Scientist: The target is a PDZ domain-containing protein from unclassified Colwellia: MQYRKKLVILLFVLFSVNSFAGDKKIKIGVTWDYTASGFFSPEVDELIVNKVIANSPAEKAGLKVGDKVLSLEGCNIPGCPASKVKGYLKSDSGTELHLVIENNKGVVENLMITVG

The starting binder is a nanobody, numbered sequentially along its chain: DVQLVESGGGLVQAGGSLRVSCAASGRTSSIHTMGWFRQAPGKEREFVAAIRWSSGSTYYADSVKGRFTISRDSAKNTVYLQMNSLKPEDTAVYYCAALAVGGYDSSGFPDFKIYWGQGTQVTVSS

Colleague: All structures and outcomes here come from computational prediction, not from measurement.

Scientist: The first candidate is R52Y+S107F. The binder's Arg52 forms a salt bridge with target Asp33, while Ser107 makes a backbone hydrogen bond to target Trp32 and rests against Lys86, Leu89 and Lys90. What happens?

Colleague: It scores below the starting design, which remains the current lead. No reliable pose emerges, so crowding by the bulky phenylalanine is only a possible cause.

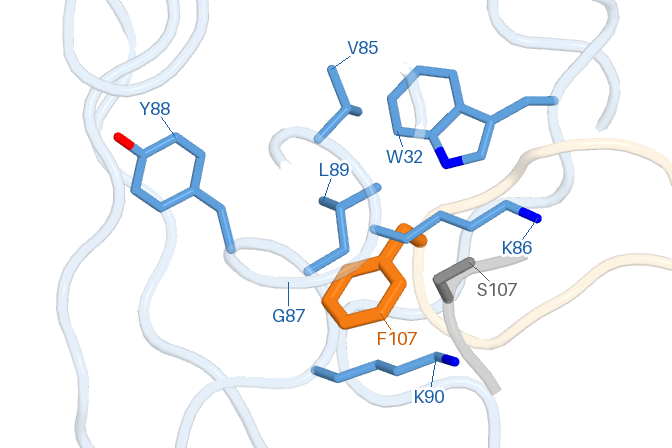
S107F is shown near target Trp32, Lys86 and Leu89, with the old side chain gray, the new one orange and target residues blue. These views use one predicted model apiece and draw its polar contacts as dashes; only those that persist from model to model count as bonds in the text.

Scientist: What about Y104R+F112P? In CDR3, Tyr104 touches target Thr31 and hydrogen-bonds to Asn50, and Phe112 lies against target Tyr34.

Colleague: The calculation disfavors it and leaves the binder's placement uncertain. Two aromatic contacts are removed, and proline may distort the loop.

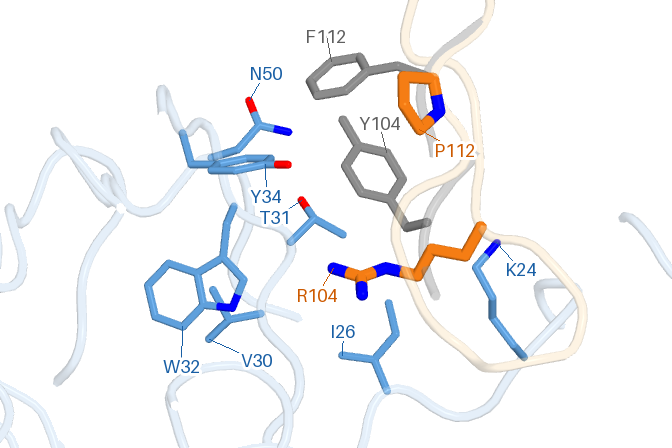
Y104R+F112P is shown with target Thr31, Tyr34 and Asn50.

Scientist: R52N+Y104L+K113T replaces the partners of target Asp33 and Asn50, plus a lysine with no stable contact.

Colleague: It comes out behind, with no dependable pose. Polar contacts may be lost without compensation.

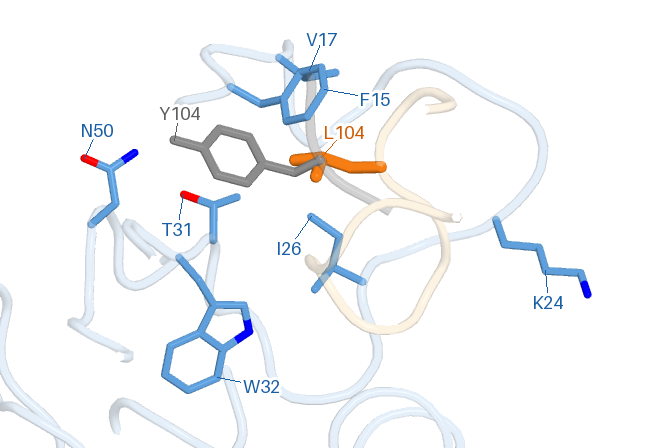
Y104L appears near target Thr31 and Asn50.

Scientist: And H32R+Y104V? Besides Tyr104, it changes His32 in CDR1, which hydrogen-bonds to the backbone of target Tyr34.

Colleague: That pair is predicted to weaken binding. Its geometry is unresolved, though valine cannot reproduce tyrosine's side-chain hydrogen bond.

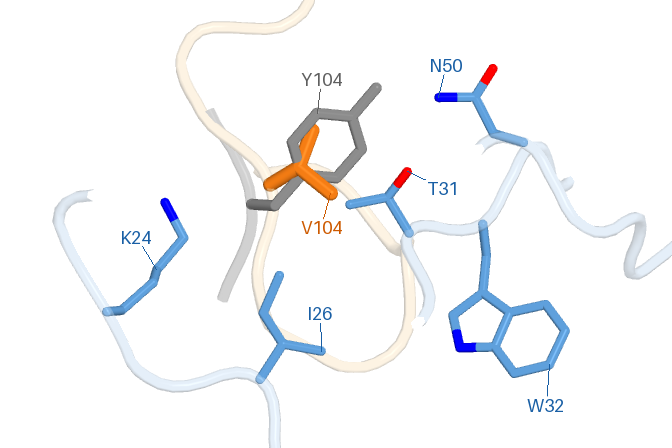
Y104V is drawn beside target Thr31 and Asn50.

Scientist: G103Y+Y104H changes the same tyrosine and its neighbor Gly103, which has no regular target partner.

Colleague: It scores below the current lead and finds no clear position. Losing glycine might restrict the loop, but the two effects cannot be separated.

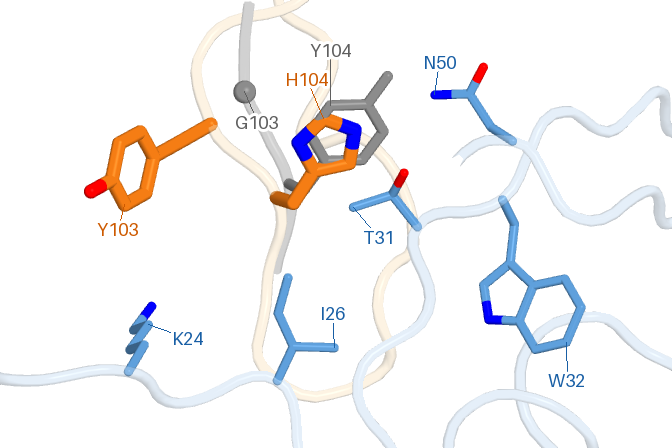
G103Y+Y104H appears with target Thr31, Trp32 and Asn50.

Scientist: How does H32I+F109E fare? His32 has that hydrogen bond, and Phe109 in CDR3 nestles among target Trp32, Tyr34, Leu47, Val85, Lys86 and Leu89.

Colleague: It falls far behind, without a credible pose. A charged glutamate probably suits that largely hydrophobic pocket poorly.

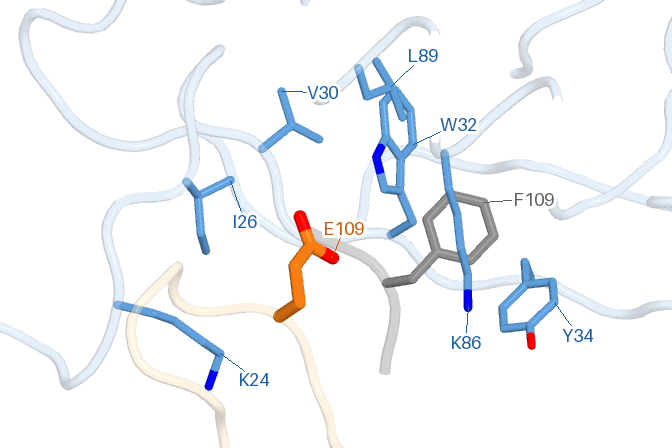
F109E is shown among target Trp32, Tyr34 and Leu89.

Scientist: G103N+S107F+P110V alters the free glycine, the serine beside target Trp32, and Pro110, which leans on target Tyr34.

Colleague: It is strongly disfavored, and its placement is unclear. Proline may shape CDR3 for binding, and phenylalanine may again be too large.

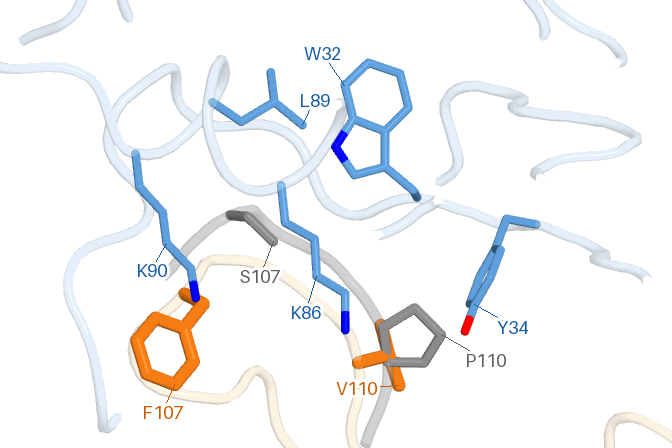
S107F+P110V is drawn with target Trp32, Tyr34 and Lys86.

Scientist: G103L+F109R changes that glycine along with the phenylalanine in the target's pocket.

Colleague: This is expected to be a much weaker binder, and no trustworthy pose results. Candidates with either charge at 109 fare badly, suggesting a need for a hydrophobic group, though neither isolates that substitution.

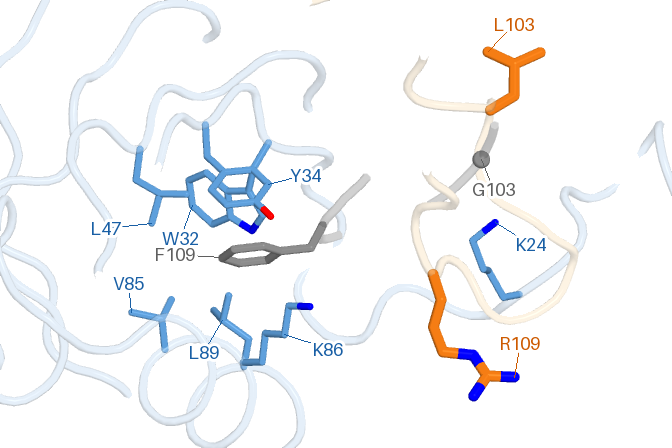
G103L+F109R appears with target Tyr34, Leu47 and Val85.

Scientist: What of R52D+Y104L+S107D? The old residues contact target Asp33, the Thr31 and Asn50 patch, and Trp32 with the nearby helix, respectively.

Colleague: It comes out ahead and becomes the current lead, in a different pose. Asp52 and Leu104 have no lasting contacts. Asp107 keeps the backbone hydrogen bond to target Trp32, touches Leu89 and forms a salt bridge with Lys86. An acid plausibly suits that lysine-bearing helix, but no single substitution can take the credit. The original contacts of Arg52 and Tyr104 are evidently dispensable in this pose.

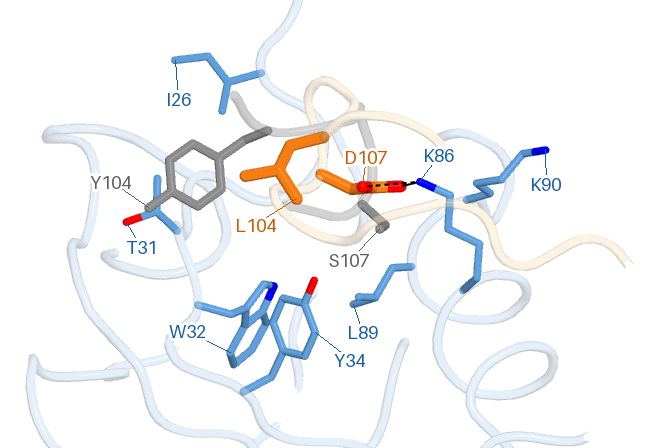
Y104L+S107D is shown with target Trp32, Lys86 and Leu89.

Scientist: On that new background comes T33V+L99P+P110N. Thr33 in CDR1 touches target Phe40, Leu99 in CDR3 meets target Phe40 and Pro42, and Pro110 still meets target Tyr34.

Colleague: It scores far below the current lead, with no settled arrangement. Removing one proline and adding another could reshape CDR3.

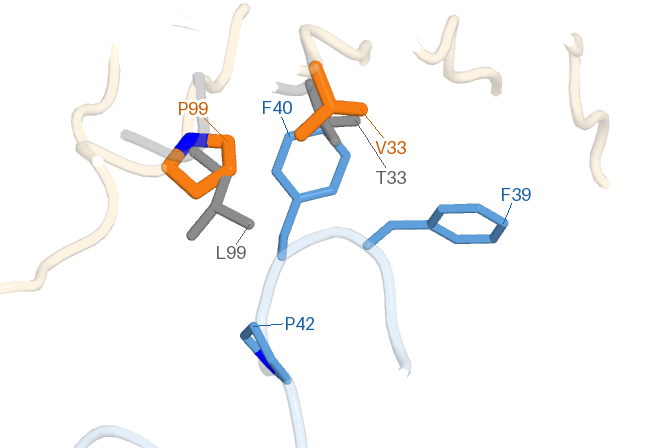
T33V+L99P is drawn beside target Phe39, Phe40 and Pro42.

Scientist: And P110N+D111E? These CDR3 neighbors rest against target Tyr34 and Lys86, respectively.

Colleague: Binding is predicted to weaken greatly, and the pose is uncertain. Glutamate preserves the charge, so losing proline is a tempting explanation, but the longer acid could matter too.

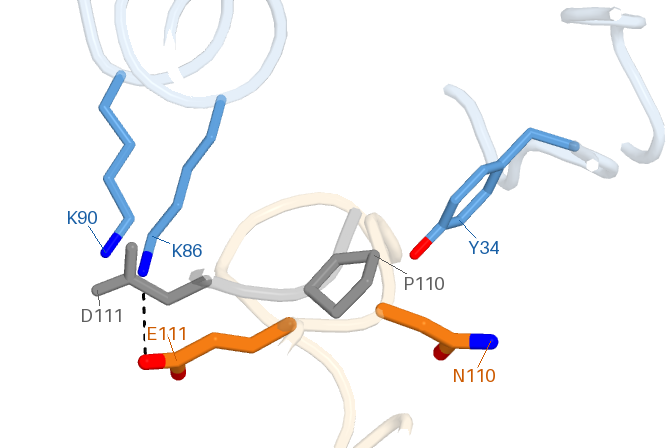
P110N+D111E appears near target Tyr34, Lys86 and Lys90.

Scientist: L99G+D107S+I114L changes two CDR3 residues touching target Phe40 and reverts the aspartate paired with target Lys86.

Colleague: The calculation disfavors it. In a shifted pose, Gly99 only grazes target Phe39 and Phe40, while Leu114 retains the Phe40 contact. Ser107 touches target Leu89 and Lys90 but lacks the earlier hydrogen bond and salt bridge. These losses apparently outweigh new salt bridges from Asp52 to target Lys5 and Asp105 to target Lys90, and Thr33's new contact with target Phe39.

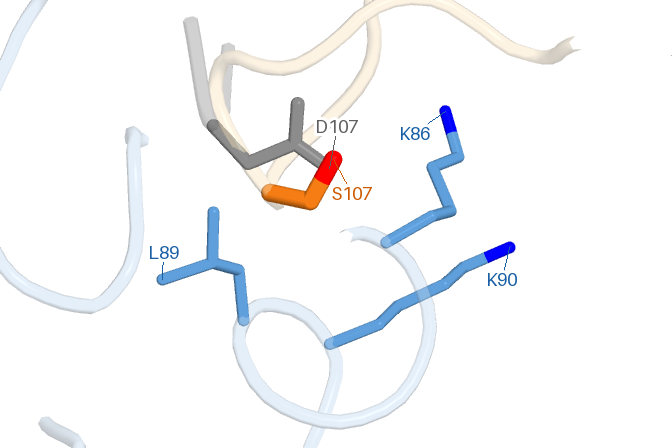
D107S is shown beside target Lys86, Leu89 and Lys90.

Scientist: In H32Q+L104Y+F112L, the first two positions now lack steady partners, while Phe112 sits against target Tyr34, Pro42 and Ala82.

Colleague: It lands far behind in the prediction and cannot be placed reliably. Leucine may fill the aromatic ring's space poorly, although the other substitutions could contribute.

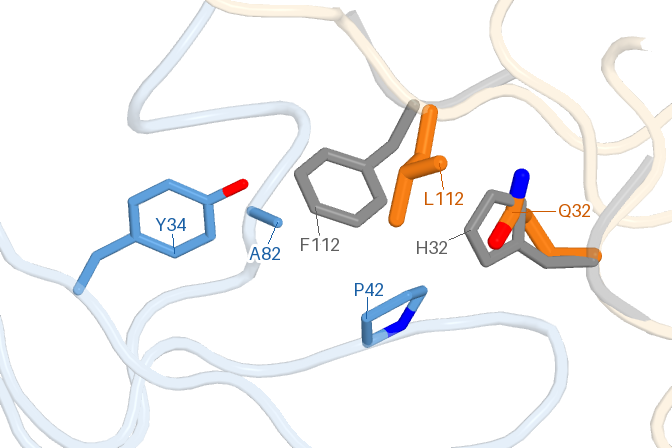
H32Q+F112L is drawn with target Tyr34, Pro42 and Ala82.

Scientist: What about M34N+G35I? Both CDR1 residues only brush target Phe40.

Colleague: It is heavily disfavored, with no convincing pose. Such faint contacts do not explain that; the nanobody's own packing may be disturbed.

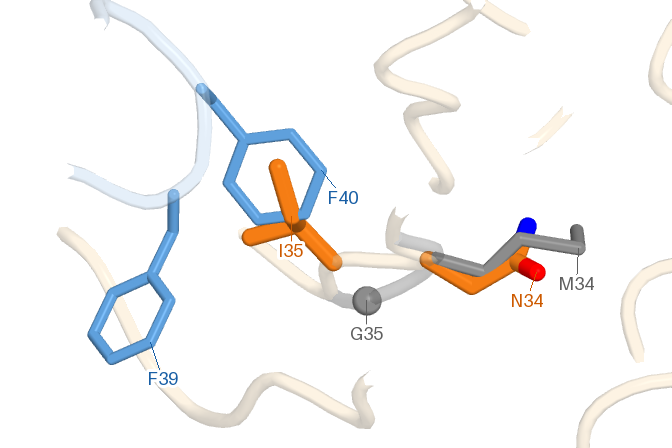
M34N+G35I appears near target Phe39 and Phe40.

Scientist: Y59F+L99F+P110W changes Tyr59 in CDR2, which touches target Phe39, along with the leucine at target Phe40 and the proline at target Tyr34.

Colleague: A much weaker binder is expected, its position unresolved. The larger rings may not fit. Every candidate replacing Pro110 has fallen far behind, though always with other substitutions present.

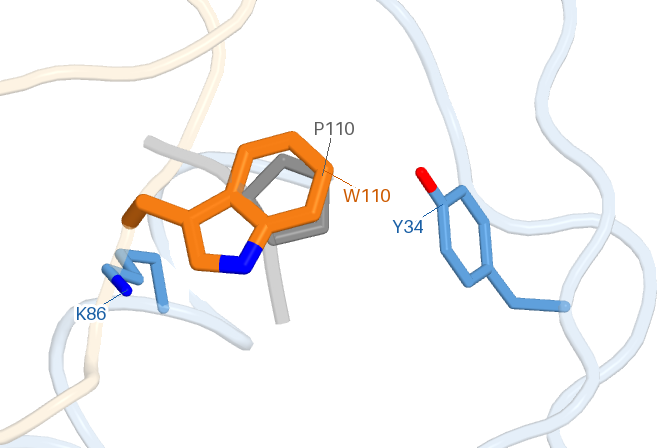
P110W is shown with target Tyr34 and Lys86.

Scientist: And Y59L+D105M? Tyr59 lies against target Phe39, and Asp105 in CDR3 forms a salt bridge with target Lys86.

Colleague: It is predicted to strengthen binding greatly and becomes the current lead. Leu59 keeps the Phe39 contact, and Met105 lies along target Lys86, Leu89 and Lys90. The pose shifts: Thr33 gains packing and a hydrogen bond to the backbone at target Phe39, framework Phe47 reaches target Phe40, and Phe109 loses a backbone hydrogen bond to target Lys86. Methionine may suit the leucine and the lysines' hydrocarbon stems, but either substitution could drive the gain.

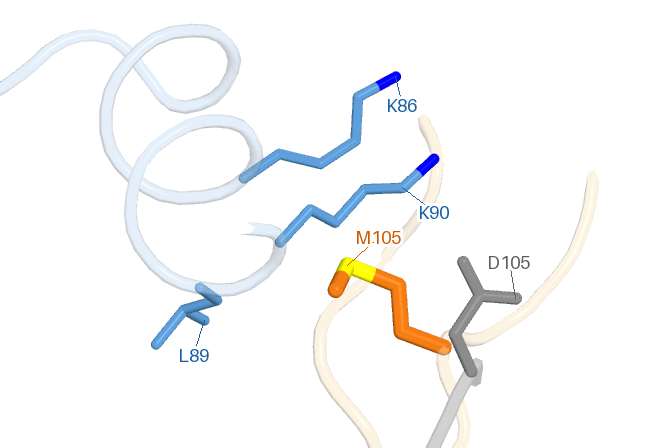
D105M is drawn against target Lys86, Leu89 and Lys90.

Scientist: Which design is best overall?

Colleague: The one carrying R52D+Y59L+Y104L+D105M+S107D, which scores far above the start and has a confidently predicted interface: DVQLVESGGGLVQAGGSLRVSCAASGRTSSIHTMGWFRQAPGKEREFVAAIDWSSGSTLYADSVKGRFTISRDSAKNTVYLQMNSLKPEDTAVYYCAALAVGGLMSDGFPDFKIYWGQGTQVTVSS

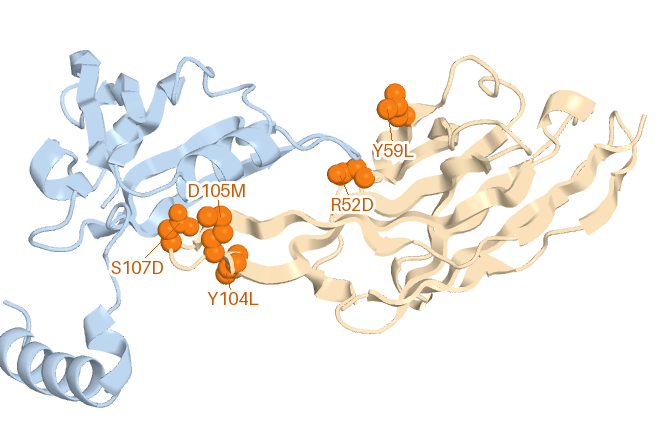
The final complex shows the target in pale blue and the binder in pale orange, with side chains that differ from the start as orange spheres.

Scientist: So what does this target want from a binder?

Colleague: The predictions favor hydrophobic coverage of two regions. One lies between the target's strands and helix, where binder Phe109 sits among target Tyr34, Val44, Leu47, Ala82, Val85, Lys86 and Leu89, supported by the binder's rigid Pro110 and aromatic Phe112. The other is the target's Phe39 and Phe40 loop, surrounded by mostly nonpolar binder residues, including Thr33, Phe37, Phe47, Ala50, Leu59, Leu99 and Ile114.

Along the helix, they favor a mixture: a flexible hydrophobic side chain at binder position 105, Asp111 pairing with target Lys86, and a compact Asp107, which in the final pose hydrogen-bonds to target Trp32.

They disfavor candidates with a charge at binder position 109, a bulky ring at 107, or replacements of Leu99, Pro110, Phe112 or the Met34 and Gly35 pair. Because the substitutions always come in combination, each of these preferences remains an inference.